# Fitting a nanobody to a putative gamma-glutamylcyclotransferase

A tyrosine near the target's C-terminus sits among side chains from the starting nanobody's CDR1 and CDR2 loops, offering them both an aromatic ring and a hydroxyl group. The target is a putative gamma-glutamylcyclotransferase from *Saccharophagus degradans*.

Target sequence: MSKHIFTYGSLMFAPVWRGIVDGKYRHLSAAATGIKRVKIVGQSASESYPVAFRHPSAPWLTGQLYLNVEPSDLQKLDAFEGSYYQRETIQVIADGTPYQADIYLLKRQYLHLATELPWSPQDFERDHLEAFIREYSPA

Starting nanobody: QVQLVESGGGLVQAEGSLRLSCLVSGDLASAQITGWYRQAPGKQREFVARILWNGSTAYADSVRGRFTISKDNSKKTLYLQMGSLQPEDTAVYYCRLRNILLYWGQGTQVTVSS

In silico complex, binder last:
């Protein structure tokens, strides 16, 4: 019923997460293997939107693990991510403990939209987070 | 691919009204954000209004109470009802849609005369 959610993009940031879900959930830093995170085609310098997909050679990917997300909030996250992503179960490691967690991966039919350009959480937080929150928050 | 085509712009006298339309050649219902931006001569493009996938709306302070954003998913159309128009509302208005990619329309000119 409830699921752990591993986030790797804008949802890693608490203000973004809280703008979408109603519940309060514990979260911790986690890492996944075999998942590659990149920028998507068509992004301007003022925008930074990541996608992720399975890639056996990908280095460890650090993200945020939210614990025991309730079904009503899972529906909100599914709606937020939209039809280009599919929610899949992977193993992530947090503080040395494995978890089964769901992740939003780019659907196979849309892999051609992925670039070779890495997406940087640091660049997003510095350059895009405030504008992103403003766009999604009620004024 | 998604295409956005704005219409409804034109010349209007101050205190007048216009309704802008943005026809979407794709799935409007699943878009994360749709909205309107504007660019006056010599200025940067600025936010006007947006509506989220869950129906939540937001407006720039300069247009709050005068403009209303709405969408009709069955007609694949985003609307901006603009009332109490003033000369400072003169700009090219752009429709914007984000799902996984970001799309802009070509813009429609709104000119408010005194």
């Amino acid at each position: 019923m409830s699921k752990h959610i591993f986030t790797y993009g804008s949802l890693m940031f608490a203000p973004v997460w809280r703008g979408i879900v109603d519940g309060k959930y514990r979260h911790l830093s986690a890492a996944a293997t075999g998942i590659k995170r990149v920028k998507i085609v068509g992004q301007s310098a003022s925008e930074s939107y990541p996608v992720a997909f399975r890639h056996p050679s990908a280095p460890w990917l650090t993200g945020q693990l939210y614990l025991n997300v309730e079904p009503s909030d899972l529906q909100k996250l599914d709606a937020f991510e939209g039809s280009y992503y599919q929610r899949e179960t992977i193993q992530v490691i947090a503080d040395g403990t494995p978890y089964q967690a769901d992740i939003y991966l780019l659907k196979r039919q849309y892999l051609h939209l992925a670039t070779e350009l890495p997406w940087s959480p640091q660049d997003f937080e510095r350059d895009h987070l405030e504008a992103f929150i403003r766009e999604y928050s009620p004024a | 691919q998604v295409q956005l085509v704005e219409s409804g712009g034109g010349l209007v006298q101050a205190e007048g009204s216009l309704r802008l339309s943005c026809l979407v050649s794709g799935d409007l219902a699943s878009a994360q954000i749709t909205g309107w931006y504007r660019q006056a001569p010599g200025k940067q493009r600025e936010f006007v209004a947006r509506i989220l996938w869950n129906g939540s709306t937001a407006y720039a302070d300069s247009v709050r109470g005068r403009f209303t954003i709405s969408k009709d998913n069955s007609k694949k159309t985003l609307y901006l009802q603009m009332g109490s128009l003033q000369p400072e509302d003169t700009a090219v208005y752009y429709c914007r849609l984000r799902n996984i990619l970001l799309y802009w329309g070509q813009g429609t000119q709104v000119t408010v005369s005194s």

All structures here are computer models, and all outcomes are predicted from them rather than measured. Numbering is sequential along each chain and follows no antibody scheme. Each step modifies the incumbent, the best design so far, and is compared with it. Substituted residues always belong to the binder.

## Step 1: I33R + L52I

I33R + L52I leaves the ranking essentially unchanged, so the starting design stays. In CDR1, Arg33 adds a salt bridge and a backbone hydrogen bond to target Glu135. In CDR2, Ile52 only grazes target Tyr136, which leucine rested against, and binder Trp53 also loses that ring. The gains and losses may cancel.

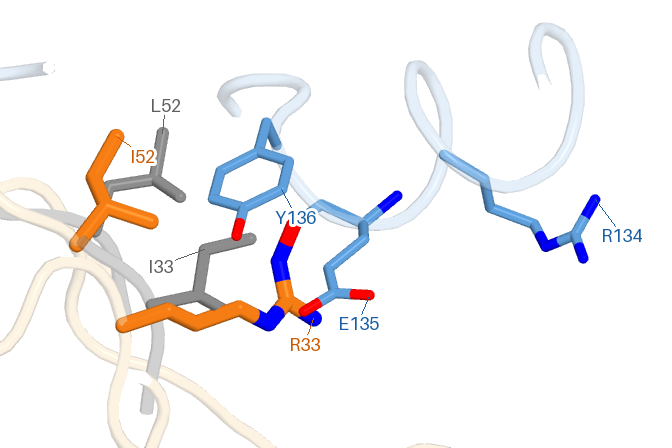
I33R + L52I beside target Glu135 and Tyr136, with old side chains in gray, new ones in orange and target residues in blue. Throughout, dashed lines are the polar contacts of just the one model drawn; the discussion ignores those that don't recur across predictions.

## Step 2: Q32R

Q32R is predicted to boost binding and is carried forward. Like glutamine, this CDR1 arginine lies against target Phe80 and hydrogen-bonds to its backbone. It trades a hydrogen bond to target Tyr136 for packing and forms a salt bridge with target Glu81. That charge pairing probably explains the gain, even though binder Arg96 loses its bridge to target Glu47.

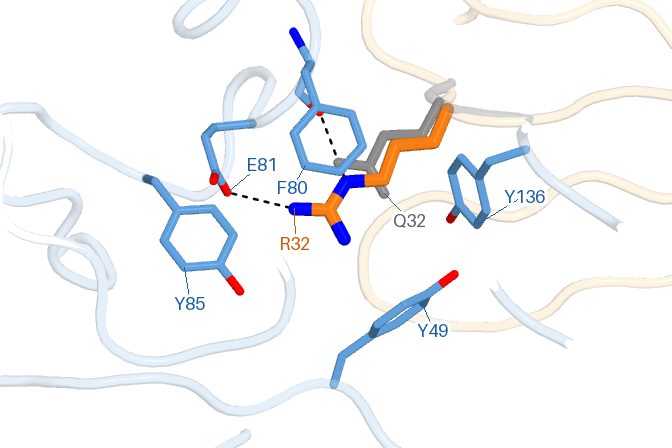
Q32R with target Phe80, Glu81 and Tyr136.

## Step 3: I33T + N99T

With I33T + N99T the modelled interface improves, giving a new incumbent. Ile33 only leaned on target Glu135 and Tyr136, whereas threonine's hydroxyl hydrogen-bonds to the glutamate. In CDR3, Thr99 stays against target Tyr84 but lacks asparagine's hydrogen bond to it. A small polar group plausibly suits the acidic neighbour, but neither substitution can be credited alone.

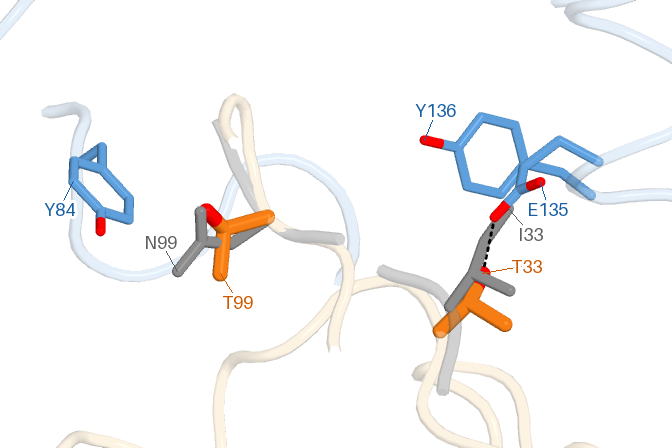
I33T + N99T with target Tyr84, Glu135 and Tyr136.

## Step 4: I100K + L101F

I100K + L101F ranks far worse and is discarded. In the incumbent's CDR3, Ile100 nestles against target Ile40, Tyr84 and Tyr85, and Leu101 against target Ile40, Val41 and Leu113. The variant cannot be placed reliably, so its contacts are unknown. Burying a charge in this hydrophobic patch could be costly, as could crowding it with a ring.

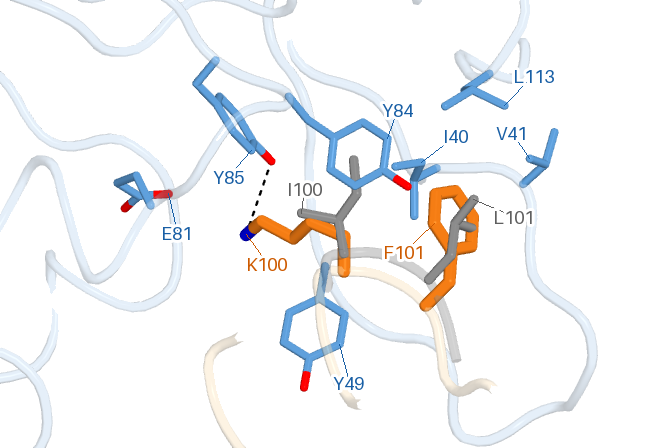
I100K + L101F with target Ile40, Val41, Tyr84, Tyr85 and Leu113.

## Step 5: W53F + T99N

W53F + T99N is predicted to diminish binding sharply, and the incumbent stands. In CDR2, Phe53 retains tryptophan's contacts with target Ile20, Ala79 and Phe80, but the smaller ring misses Tyr136. Asn99 regains its hydrogen bond to target Tyr84, while binder Arg32 loses its packing against target Phe80. Either substitution could be responsible, and the restored bond does not rescue the pair.

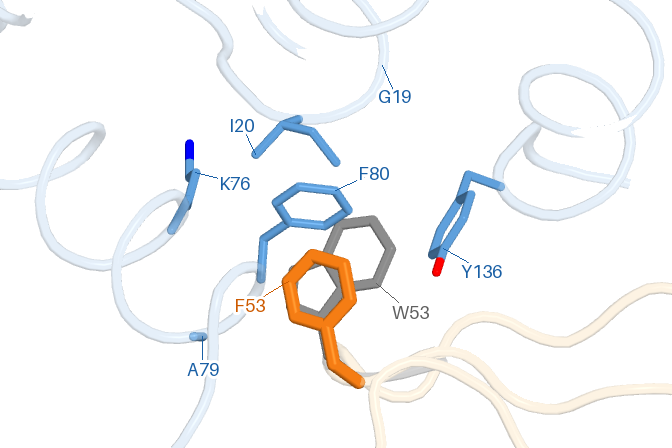
W53F with target Ile20, Ala79, Phe80 and Tyr136.

## Step 6: A58R + L102Y

The modelled interface deteriorates markedly with A58R + L102Y, and neither is kept. In CDR2, Ala58 had no consistent partner, while arginine reaches target Ala139 and the backbone of target Arg134. In CDR3, Tyr102 touches target Ser44, but the hydrogen bond from Leu102's backbone to target Gln43 disappears. CDR1 also loses contacts with target Gly82 and Ser83, so the scattered losses may outweigh the additions.

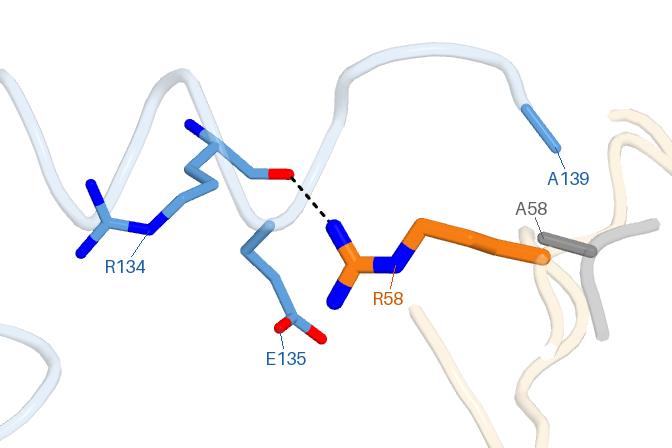
A58R with target Arg134, Glu135 and Ala139.

## Step 7: R32A + L102E

R32A + L102E ranks much worse and is dropped. No dependable binding arrangement emerges, leaving only the old contacts to reason from. Alanine cannot reproduce Arg32's links to target Phe80, Glu81 and Tyr136. Glu102 replaces a leucine whose backbone bonded to target Gln43, and brings negative charge to an already acidic site. Either could hurt.

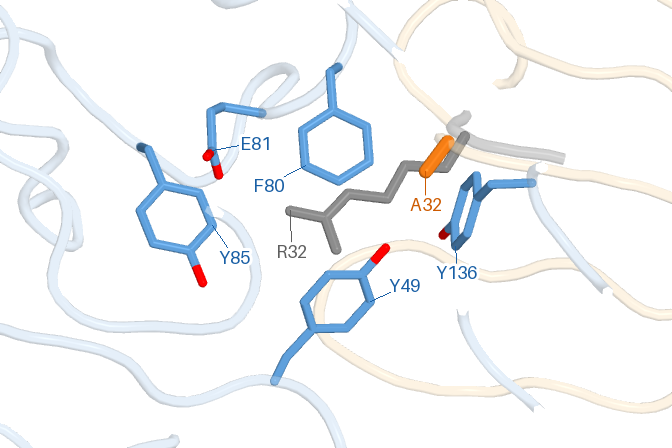
R32A with target Phe80, Glu81 and Tyr136.

## Step 8: W53F + A58Y

W53F + A58Y ranks about level with the incumbent and is not adopted. Phe53 again loses target Tyr136, while Tyr58 extends to target Ser137 and Pro138, where alanine had no steady hold. A gain at one position may be masking a loss at the other.

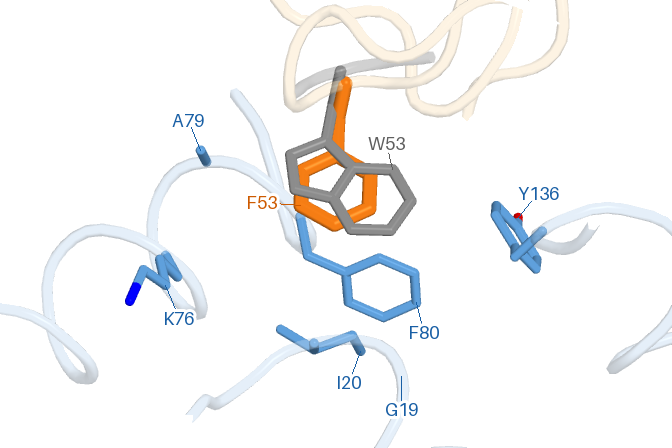
W53F amid target Ile20, Ala79, Phe80 and Tyr136.

## Step 9: A58Y

A58Y alone ranks better and joins the incumbent. Tyrosine settles against target Pro138, a commonly favorable pairing of rings that alanine cannot offer. Binder Arg50 also gains a hydrogen bond to the backbone of target Arg134. This design differs from step 8 only at position 53, which suggests that phenylalanine there cancelled the benefit.

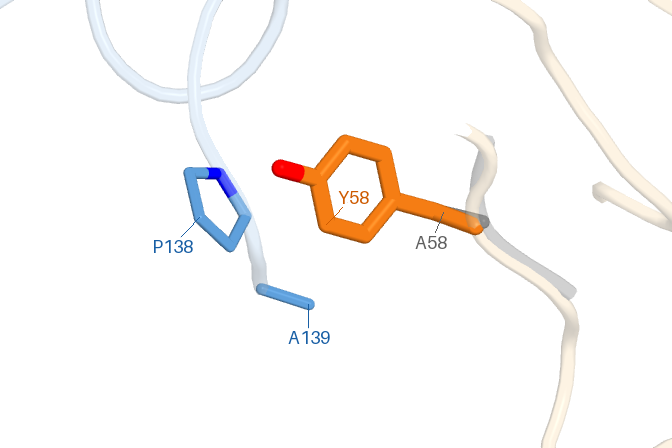
A58Y with target Pro138 and Ala139.

## Step 10: R32V

Predicted binding diminishes greatly with R32V, so arginine stays. Valine still touches target Phe80 and Tyr136, but makes neither the hydrogen bond to Phe80's backbone nor the salt bridge to Glu81. Nonpolar contact alone appears insufficient here.

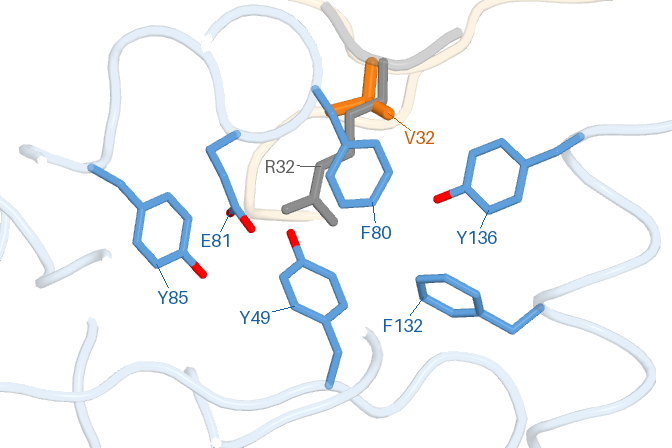
R32V with target Phe80, Glu81 and Tyr136.

## Step 11: T57I + Y103F

T57I + Y103F improves the modelled interface, and both substitutions are retained. Position 57 in CDR2 has no persistent target contact before or after, and position 103 in CDR3 merely brushes target Tyr84 with either ring. Both changes remove a hydroxyl, but the contacts do not explain the gain.

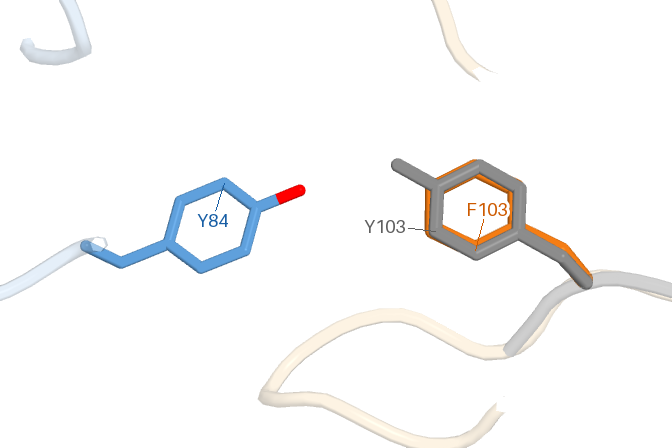
Y103F with target Tyr84.

## Step 12: R32N

R32N ranks far worse and is set aside. Asparagine preserves the hydrogen bond to target Phe80's backbone and the packing against Phe80 and Tyr136, and even adds a hydrogen bond to Tyr136. The salt bridge to target Glu81 is gone, as is binder Arg98's bridge to target Glu47. Alongside glutamine and valine, this points to arginine's charge and reach as its advantage.

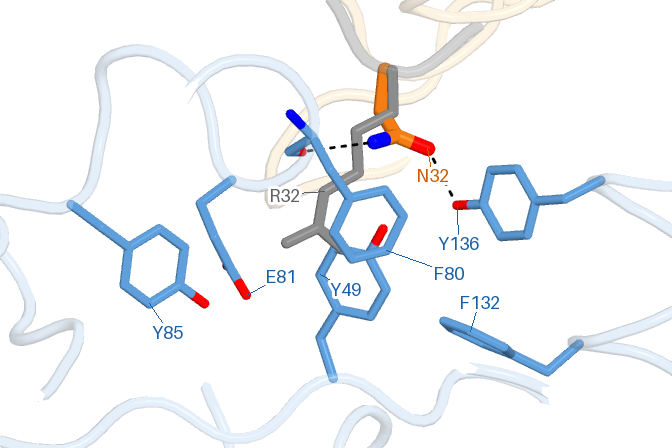
R32N with target Phe80, Glu81 and Tyr136.

## Step 13: D27Q + Y58I

Under D27Q + Y58I the modelled interface deteriorates severely, and the incumbent holds. In CDR1, Asp27 hydrogen-bonded to target Ser83, whereas glutamine finds no lasting partner. Ile58 keeps target Pro138 but loses Ser137, and binder framework residue Phe47 parts from target Ala139. The lost bond and the lost ring may both contribute.

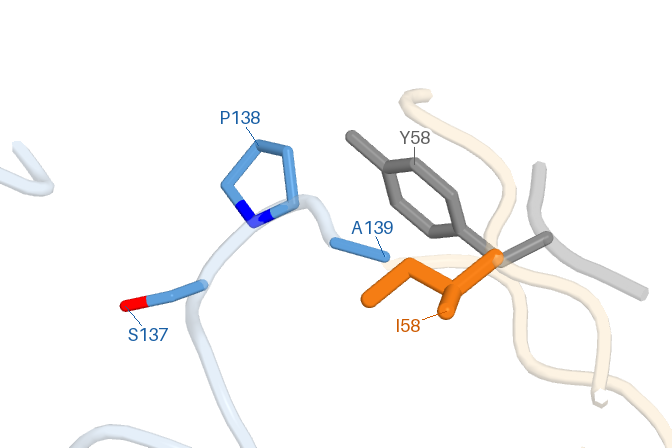
Y58I with target Ser137, Pro138 and Ala139.

## Step 14: R98L

R98L is predicted to diminish binding substantially and is not kept. In CDR3, Arg98 forms a salt bridge with target Glu47 and lies along target Tyr49, Glu135 and Tyr136. Leucine touches only the glutamates. A nonpolar group that leaves these acids uncompensated and misses the rings is the likely problem.

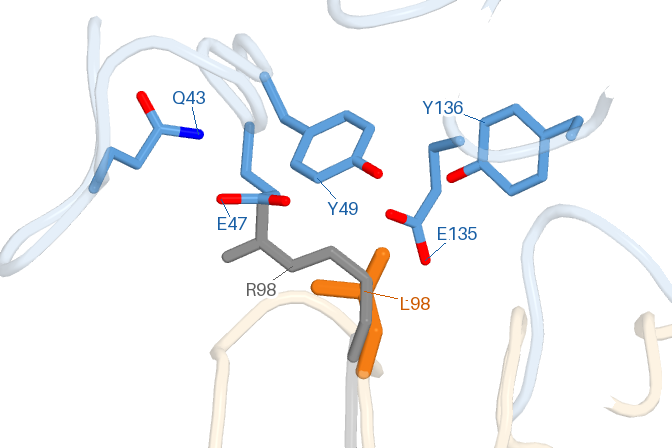
R98L with target Glu47, Tyr49, Glu135 and Tyr136.

## Step 15: L52V

L52V makes no appreciable difference to the ranking, so leucine remains. The shorter valine still meets target Tyr136, although binder Arg98 loses that ring and binder Ile100 loses target Tyr49. As in step 1, position 52 seems to tolerate another branched hydrophobic residue.

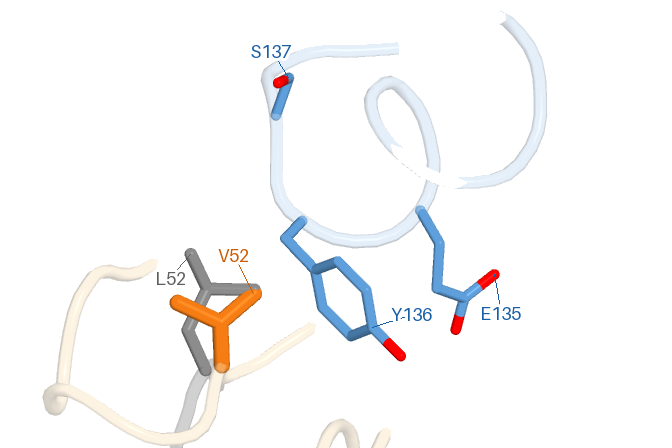
L52V with target Glu135, Tyr136 and Ser137.

## The resulting design

The best design is the incumbent from step 11, which ranks far better than the start. It carries Q32R + I33T + T57I + A58Y + N99T + Y103F.

Final sequence: QVQLVESGGGLVQAEGSLRLSCLVSGDLASARTTGWYRQAPGKQREFVARILWNGSIYYADSVRGRFTISKDNSKKTLYLQMGSLQPEDTAVYYCRLRTILLFWGQGTQVTVSS

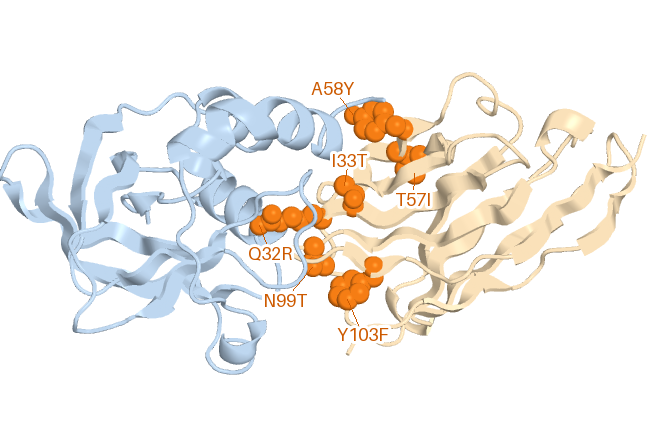
The final complex, with the target in pale blue, the binder in pale orange and side chains that differ from the start as orange spheres.

## What this target wants from a binder

The predictions favor long, positively charged side chains at binder positions 32 and 98, paired with target Glu81 and Glu47 respectively and lying against nearby aromatic rings. Single substitutions support both. They also favor large aromatics in CDR2: tyrosine at 58 against target Pro138, and tryptophan at 53 against target Ile20, Ala79 and Phe80.

Evidence from paired substitutions is less direct. It favors aliphatic residues at binder positions 100 and 101 for the patch around target Ile40, threonines at 33 and 99, and aspartate at 27 for target Ser83. Binder Ile57 and Phe103 help as a pair for unclear reasons, while position 52 accepts modest hydrophobic changes.

The models argue against neutralizing binder Arg32 or Arg98 and against shrinking Trp53. More tentatively, they disfavor charged or aromatic replacements at positions 100 to 102. An added hydrogen bond or salt bridge does not ensure better predicted binding when existing contacts are lost in exchange.